Nanobody design against a Patescibacteria Nudix hydrolase domain-containing protein

The target is a Nudix hydrolase domain-containing protein from the Patescibacteria group.

Target sequence: MKTGRKTEIAAVVLIVTPLGIPLVRDPAKPSPIFWKLPGGHGEAGEDARMCAVREAKEETGLDLSDSELKEVDVMAKDSHTLTIFQAKLSSLEGLRKQGNEGEEVRVFSPHEVLFLKDFMPNHYSAVLHILMELTKAT

Starting nanobody, numbered sequentially along the chain: QVQLVESGGGLVQAGDSLRLSCAASGRTFSILRMGWFRQAPGKERERVASIKLDDGSTDYADSVKGRFTISRDNAKRTLYLQMNTLKPEDTAVYYCAALTYDKNVYWGQGTQVTVSS

The predicted pose of the binder on its target:
Amino acid sequence: MKTGRKTEIAAVVLIVTPLGIPLVRDPAKPSPIFWKLPGGHGEAGEDARMCAVREAKEETGLDLSDSELKEVDVMAKDSHTLTIFQAKLSSLEGLRKQGNEGEEVRVFSPHEVLFLKDFMPNHYSAVLHILMELTKAT
Amino acid sequence: QVQLVESGGGLVQAGDSLRLSCAASGRTFSILRMGWFRQAPGKERERVASIKLDDGSTDYADSVKGRFTISRDNAKRTLYLQMNTLKPEDTAVYYCAALTYDKNVYWGQGTQVTVSS
């Protein structure tokens, strides 16, 4: 039985590594299938950080439990609040090709994400400034 | 170093067409991809269209498919966006962007497109 907390919060996380940014999509959904930041709806007793850490592990295999999650944006939706985090990892150790529910996992460079077709629009808008910084000529 | 300069923006009526141009200069031989992005004041920036220079493949945001065409003039090193059947919702600053093989992204300064009803 779901609690009101699962319908009240959601979290996603931009995971930046030297090897790229893992994104997920559900290939079972009808086209167009959107690439998304790892994440999902919270469970009973979770805050946004706990949700992001759990979902990242479930969908990508990556362990963010010791990572600093920086809040990038908070969006009020009709039924929940979506928090967008950024985290940095030094590697992709533990990365899976497929999430627990069959989600496709693929790693993109920041440059690829900037030009990526069918990336979830509200995730894109929240992280565009980060992508621009990561791809800045220096 | 790559420099991008957009032109062709302006004020038009709904239903009109406009053609945007993006002139690339500098180390243009290093460009891998080019694209058009747009941003209305207070709204999310969105990708409009992109083209890979090596094979010419294109892709478009759903909101502009069938109305907008991205193309490139190989000889002039110029990127185009043909915008047909313009709507008030297309009002935005349009930016040209280039991705180079050395993993840098270069942006133009933008050109304003305003579509009145």
């Amino acid at each position: 039985m779901k609690t009101g907390r699962k319908t009240e919060i959601a979290a996603v996380v931009l995971i930046v590594t030297p090897l790229g940014i893992p994104l997920v999509r559900d290939p079972a959904k009808p086209s167009p299938i959107f690439w998304k930041l790892p994440g999902g709806h919270g469970e009973a007793g979770e805050d946004a950080r706990m949700c992001a850490v759990r979902e990242a592990k479930e969908e990508t295999g990556l362990d963010l439990s010791d990572s600093e999650l920086k809040e990038v944006d908070v969006m009020a939706k009709d039924s929940h609040t979506l928090t967008i985090f950024q985290a940095k990892l030094s590697s992709l150790e533990g990365l899976r090709k497929q999430g627990n529910e069959g989600e496709e996992v693929r790693v993109f460079s920041p440059h690829e994400v900037l030009f990526l077709k069918d990336f979830m629009p509200n995730h894109y808008s929240a992280v565009l400034h980060i992508l621009m910084e990561l791809t800045k000529a220096t | 170093q790559v420099q991008l300069v957009e032109s062709g923006g302006g004020l038009v009526q709904a239903g009109d067409s406009l053609r945007l141009s993006c002139a690339a200069s500098g180390r243009t031989f290093s460009i891998l991809r080019m694209g058009w992005f747009r941003q209305a004041p207070g709204k999310e920036r969105e990708r409009v269209a992109s083209i890979k220079l090596d094979d010419g493949s294109t892709d478009y945001a759903d909101s502009v498919k069938g109305r907008f065409t991205i193309s490139r003039d190989n000889a002039k090193r110029t990127l185009y966006l043909q915008m047909n059947t313009l709507k008030p919702e297309d009002t935005a600053v349009y930016y040209c962007a280039a991705l180079t093989y050395d993993k840098n992204v270069y942006w133009g300064q933008g050109t304003q497109v305003t579509v009145s009803s």

Nothing here is measured; every structure and outcome is a computed prediction.

Relative to the starting design, Arg33Leu/Asp59Ile/Ala97Ser is predicted to make the nanobody a poorer binder. At the start, Asp59 in CDR2 rests against target Lys117, while Arg33 in CDR1 and Ala97 in CDR3 only graze target Phe115. The variant has no reliable bound model. Losing a negative charge beside the lysine may hurt, but the three changes cannot be separated.

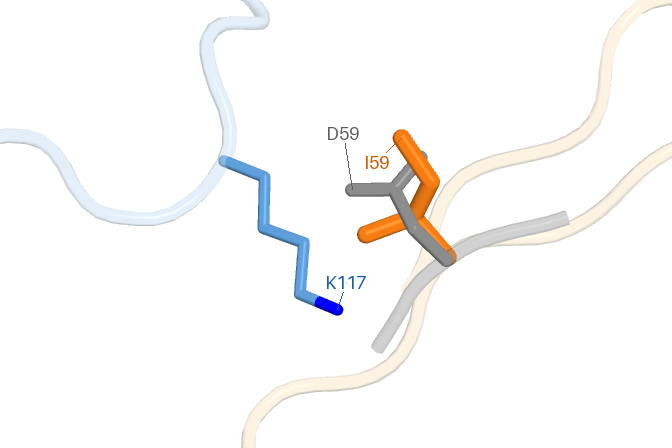
Asp59Ile beside target Lys117, with the old side chain gray, the new one orange and target residues blue. Each close-up shows one of several predicted models, with close polar atoms joined by dashes; the discussion ignores those that don't recur across predictions.

For Asp59Gln/Ala97Tyr/Asn104Asp, the predicted direction of binding is downward. The variant again removes the charge near target Lys117, puts a large ring where alanine skirts target Phe115, and makes CDR3 position 104 acidic where it lies against target Ala137. It cannot be placed on the target with confidence, so the cause stays open.

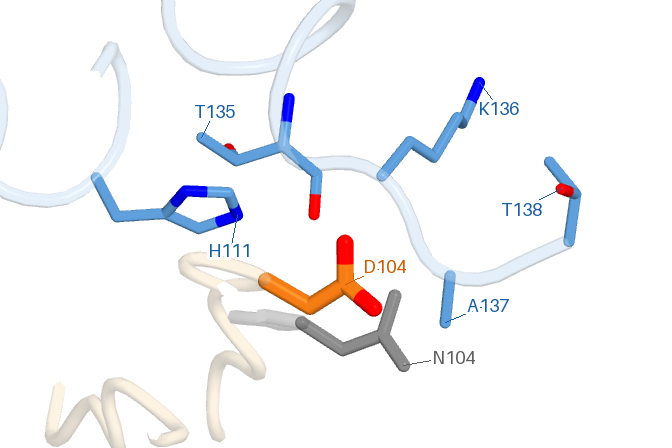
Asn104Asp laid onto the earlier pose, near target Thr135, Lys136 and Ala137.

If Gly35Lys were made, binding would be expected to suffer. Gly35 in CDR1 sits just within reach of target Phe115, and with lysine there no dependable complex emerges. A likely reading is that the absent side chain leaves room for the target's ring, room that lysine would fill.

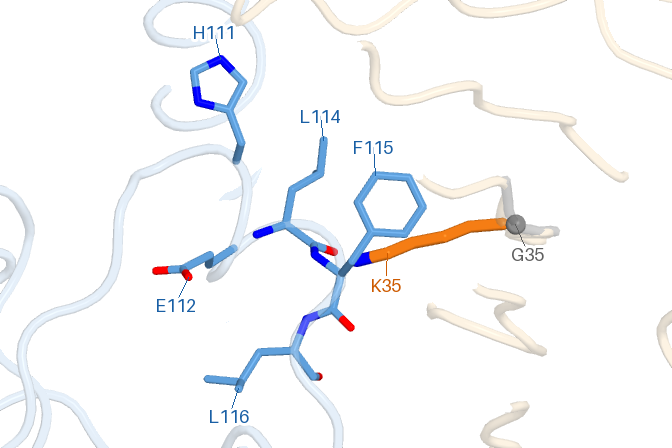
Gly35Lys laid onto the earlier pose, near target Leu114, Phe115 and Leu116.

With Leu32Arg/Arg33Phe/Lys103Arg/Asn104Pro, the computed affinity falls. Binder Leu32 has no lasting contact and Arg33 only a marginal one, but Lys103 leans on target His111 and hydrogen-bonds to it through the backbone. Proline next door could distort that stretch of CDR3, though the binding mode is too uncertain to tell. The starting design stays the running best.

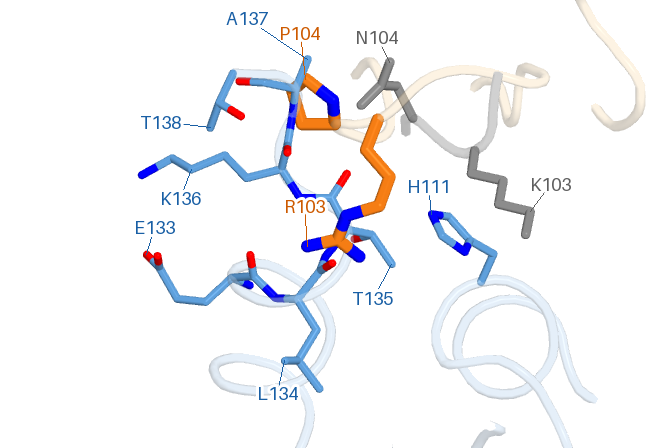
Lys103Arg and Asn104Pro laid onto the earlier pose, near target His111, Thr135 and Ala137.

Predicted affinity after Arg33Phe/Gly35Arg/Ser50Arg/Asp59Asn is reduced. Binder Gly35 and Ser50 are small residues bordering target Phe115, and Asp59 meets target Lys117. No trustworthy pose results. Two new arginines plausibly crowd the ring and add positive charge near the lysine just as the aspartate's charge goes.

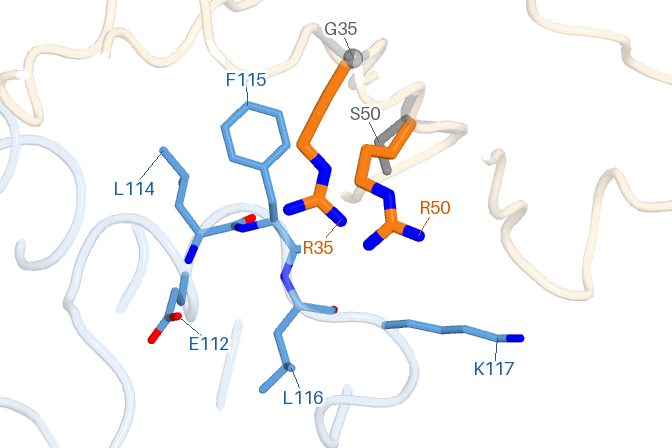
Ser50Arg and Gly35Arg laid onto the earlier pose, near target Phe115 and Lys117.

Relative to the running best, Gly35Thr gives a weaker binder in the model. The glycine's light touch on target Phe115 gives way to an uncertain placement. Threonine is small and neutral, so lysine's charge is probably not the whole problem here: even a modest side chain seems too much.

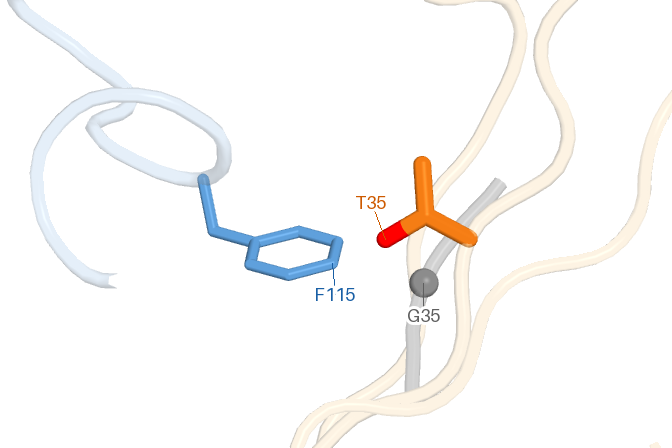
Gly35Thr beside target Phe115.

For Gly35Phe/Asp59Asn/Leu99Ile, predicted binding moves downward. Leu99 in CDR3 lies against target His111 and Phe115, and isoleucine moves its branch closer to the backbone. The variant also neutralizes Asp59 and yields no convincing complex. Filling position 35 could be enough to explain this, so it says little about isoleucine.

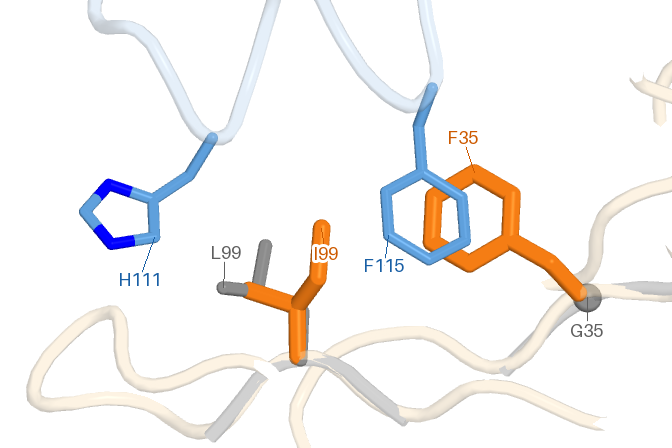
Leu99Ile and Gly35Phe laid onto the earlier pose, near target His111 and Phe115.

If Val105Ile were made, modelled binding would be compromised. Val105 in CDR3 nestles against target Leu114 and Thr135 and shares a backbone-to-backbone hydrogen bond with Thr135. One extra carbon leaves the nanobody without a well-defined pose, which suggests a tight fit.

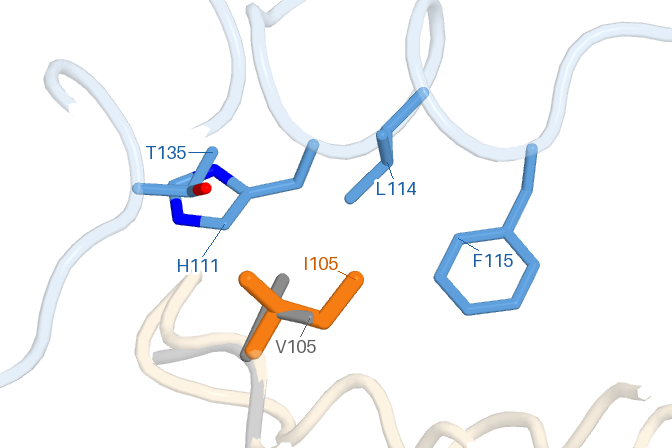
Val105Ile laid onto the earlier pose, among target His111, Leu114, Phe115 and Thr135.

With Val105Trp, the expected affinity drops. An indole ring replaces the valine next to target Leu114 and Thr135, and the new contacts cannot be reliably assigned. As with isoleucine, more hydrophobic bulk does not help, presumably for lack of space.

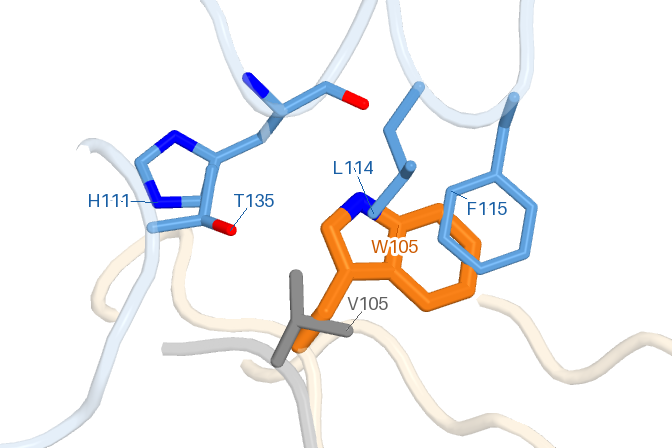
Val105Trp laid onto the earlier pose, among target His111, Leu114, Phe115 and Thr135.

Computed affinity after Ser50Gly/Asp59Gly/Lys103Arg/Asn104Glu is lower. The glycines strip away the CDR2 side chains that touch target Phe115 and Lys117, and the CDR3 changes alter the residues against target His111 and Ala137. Lost packing and a looser CDR2 are possible causes, but there is no firm bound model to check them against. The starting design remains the running best.

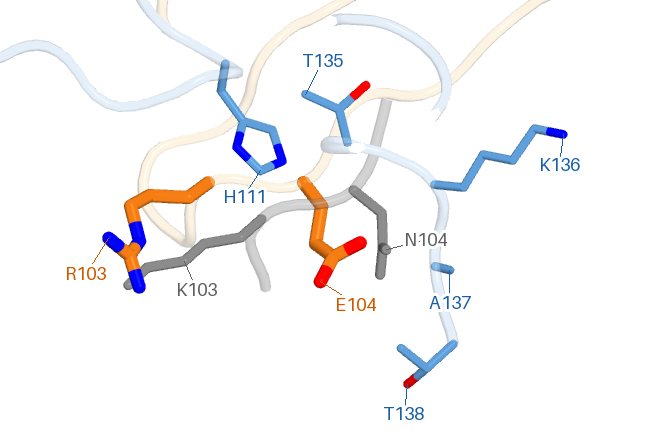
Lys103Arg and Asn104Glu near target His111, Thr135 and Ala137.

Relative to the running best, Leu99Gln is predicted to make the nanobody a much better binder. Leucine only packs against target His111 and Phe115. Glutamine keeps the contact with Phe115 and hydrogen-bonds to the backbone of His111. It is similar in size but ends in an amide, and satisfying a polar backbone group probably fixes CDR3 more precisely than a nonpolar contact can.

The surrounding interface shifts too. Framework Phe37 and Arg45 gain contacts with target Leu128 and His129, respectively, while binder Glu44 comes near the like-charged target Asp73. Binder Lys103 no longer packs against His111, Asn104 leaves target Ala137, and Val105 loses its backbone bond to target Thr135. The variant becomes the running best.

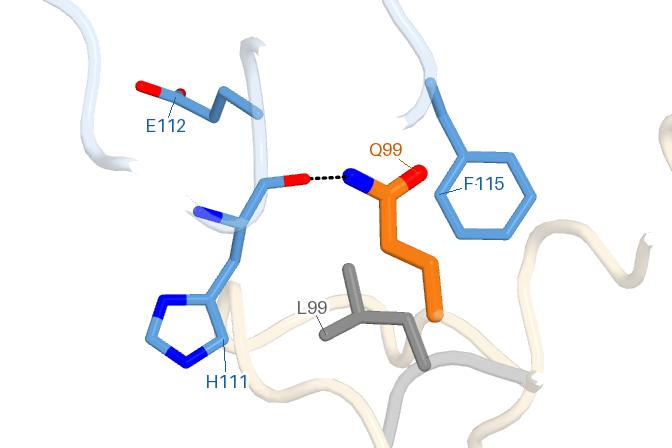
Leu99Gln near target His111, Glu112 and Phe115.

For Leu32Arg/Arg33Gln/Lys103Leu/Val105Thr, the predicted direction is upward. Val105 in the running best packs against target His111, Leu114, Phe115 and Thr135. Threonine has nearly the same shape, still touches Thr135, and hydrogen-bonds to His111 through both side chain and backbone. Leu103 stays against target Glu112 but gives up the lysine's salt bridge to it and the backbone bond to His111. Gln33 meets target Phe115 as arginine did, and position 32 remains out of steady contact.

Adding a hydroxyl without adding bulk is an attractive explanation, although no variant isolates it. All four changes are carried forward.

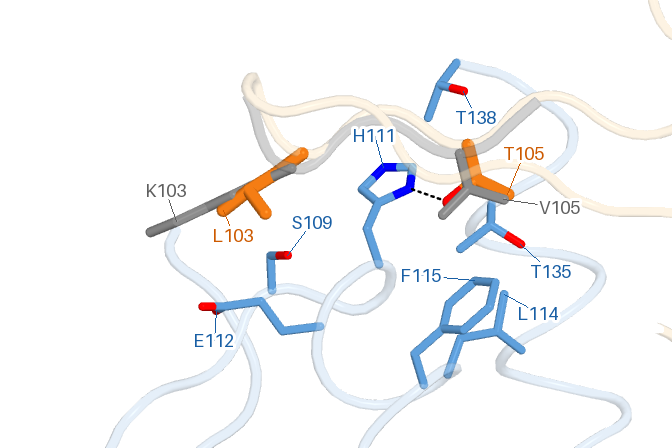
Val105Thr and Lys103Leu near target His111, Glu112, Leu114 and Thr135.

If Gln33Tyr/Tyr101Asn/Asn104Pro were made, predicted binding would be severely compromised. Binder Gln33 lies against target Phe115, Tyr101 has no steady partner, and Asn104 just brushes target His111 and Thr138. The variant finds no credible pose. Tyrosine may crowd Phe115, or proline may bend the backbone next to binder Thr105.

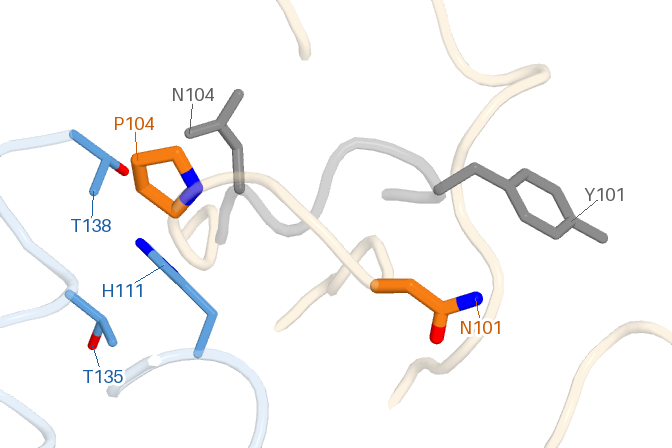
Asn104Pro and Tyr101Asn laid onto the earlier pose, near target His111, Thr135 and Thr138.

With Gly35Arg/Ser50Arg/Thr58Leu/Asp59Glu, the modelled affinity falls steeply. Binder Thr58 grazes target Lys117 and Asp59 rests on it; glutamate preserves the charge. Even so, the complex cannot be modelled with confidence. The two arginines replacing small residues beside target Phe115 are the likeliest cause, given the earlier results at position 35.

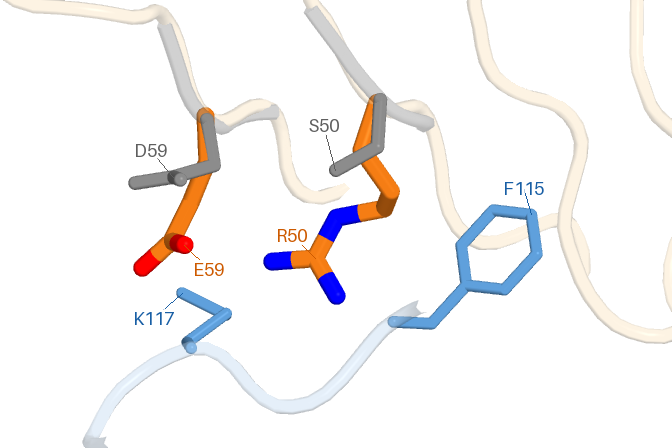
Asp59Glu and Ser50Arg laid onto the earlier pose, near target Phe115 and Lys117.

Expected affinity after Ala97Ser/Gln99His/Asn104Met is greatly reduced. Binder Ala97 and Asn104 make only glancing contacts, whereas Gln99 supplies the hydrogen bond to the backbone of target His111. Losing that amide is the natural suspect, but with three changes and no settled pose this remains an inference.

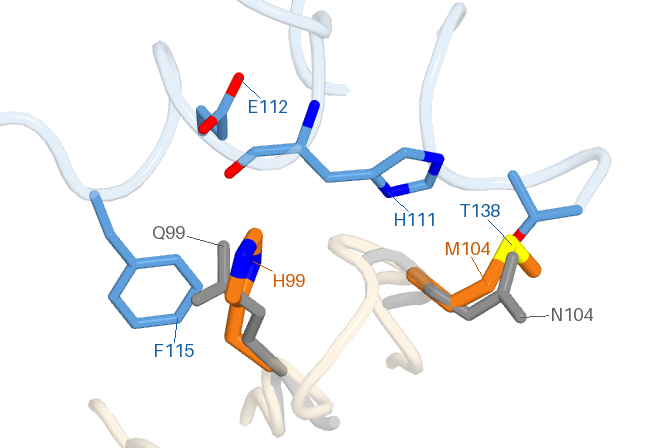
Asn104Met and Gln99His laid onto the earlier pose, near target His111, Glu112, Phe115 and Thr138.

Relative to the running best, Gln99His/Leu103Tyr/Asn104Leu/Thr105Gly gives a far poorer binder in the prediction. His99 packs against target His111, Glu112 and Phe115 but lacks glutamine's hydrogen bond. Gly105 keeps the backbone bond to His111 while losing the side-chain bond and the contact with target Thr135. Tyr103 touches target Ser109 instead of Glu112, and Leu104 hardly reaches His111.

Elsewhere, binder Arg32 gains a salt bridge to target Glu112, and Arg47 and Ala97 gain packing, while Phe37 and Arg45 lose target Leu128 and His129. The new contacts apparently cannot make up for these losses and the two missing hydrogen bonds.

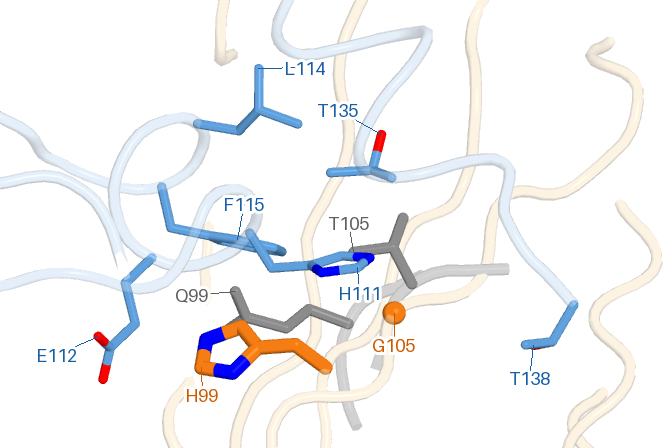
Gln99His and Thr105Gly near target His111, Glu112, Phe115 and Thr135.

For Ile31Val, predicted binding shows essentially no change. Neither side chain at this CDR1 position makes steady contact with the target, so trimming one carbon has little to affect. The running best keeps Ile31.

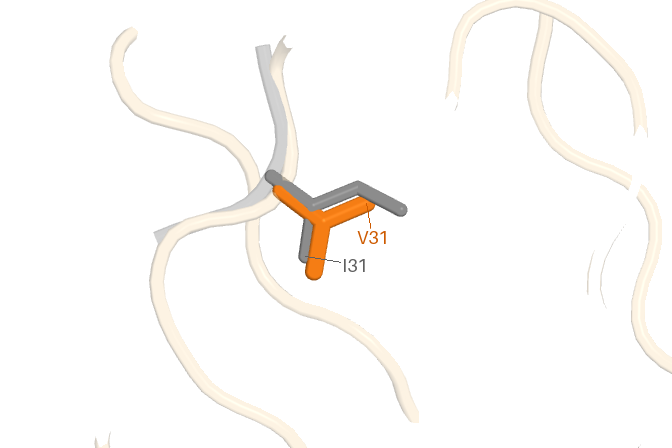
Ile31Val, with no target residue close enough to be drawn.

If Phe29Pro/Met34Leu/Tyr101Pro were made, computed binding would improve. Binder positions 29 and 101 have no steady target contact before or after, and Leu34 grazes target Phe115 as methionine did. The differences appear in the framework: Arg45 now packs against target Ser125 and forms hydrogen bonds with it, one using each partner's backbone. Arg45 also leaves target Met132, Arg47 loses a hydrogen bond to target Tyr124, and Glu44 moves away from the like-charged target Asp73.

The prolines may stiffen CDR1 and CDR3, but the changed residues' own contacts do not explain the gain. All three changes are kept.

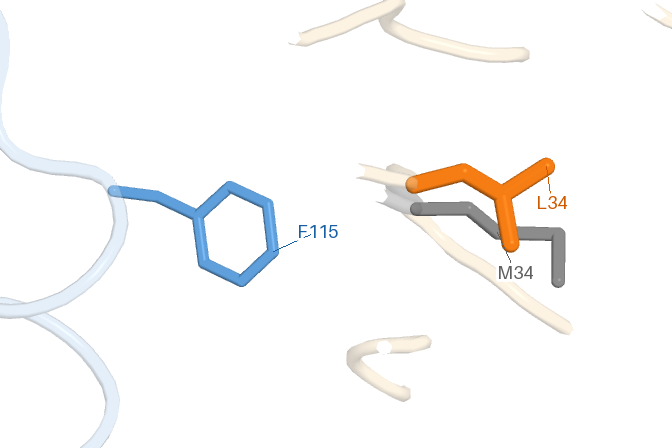
Met34Leu beside target Phe115.

This last variant is the best overall and is predicted to bind far better than the start, with a confidently modelled interface. It carries Phe29Pro/Leu32Arg/Arg33Gln/Met34Leu/Leu99Gln/Tyr101Pro/Lys103Leu/Val105Thr.

Final sequence: QVQLVESGGGLVQAGDSLRLSCAASGRTPSIRQLGWFRQAPGKERERVASIKLDDGSTDYADSVKGRFTISRDNAKRTLYLQMNTLKPEDTAVYYCAAQTPDLNTYWGQGTQVTVSS

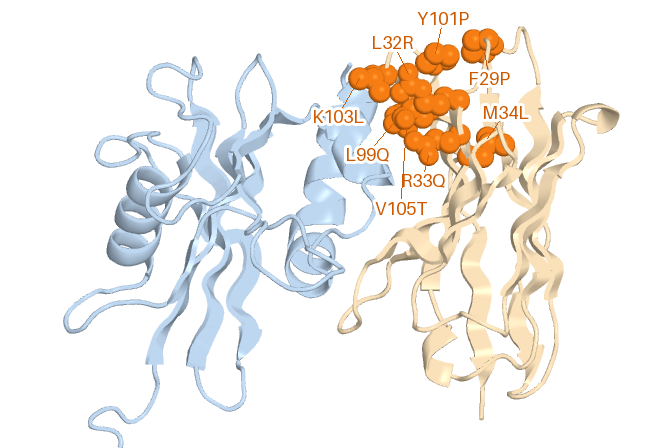
The final complex, with the target pale blue, the binder pale orange and side chains that differ from the start as orange spheres.

The predictions favor a binder that surrounds target Phe115 without crowding it and offers polar partners to target His111. Binder Gln33, Phe37, Arg47, Ser50 and Gln99 enclose the ring, and glycine at 35 appears to leave it room. Glutamine at 99, bonded to the His111 backbone, is the one gain traced to a single change. Position 105 seems to suit a valine-sized residue, with threonine adding a bond to His111. Leucine serves at 103 against target Glu112, so a salt bridge there appears dispensable.

The framework carries much of the remaining modelled interface, though these positions are not varied. Aromatic Phe37, Tyr95 and Trp107 cover target Leu114, Leu128 and Met132, Arg45 bonds to target Ser125, and Arg47 bonds to the target backbone from Leu114 to Leu116. Asp59 in CDR2 is a sensible partner for target Lys117, although it is never changed alone.

The predictions argue against adding a side chain at binder position 35 and against anything larger than valine at 105. Histidine at 99, arginine at 50, aromatic rings at 33 and replacements for Asn104 also warrant caution, but they occur only alongside other changes, so the evidence against them is weaker.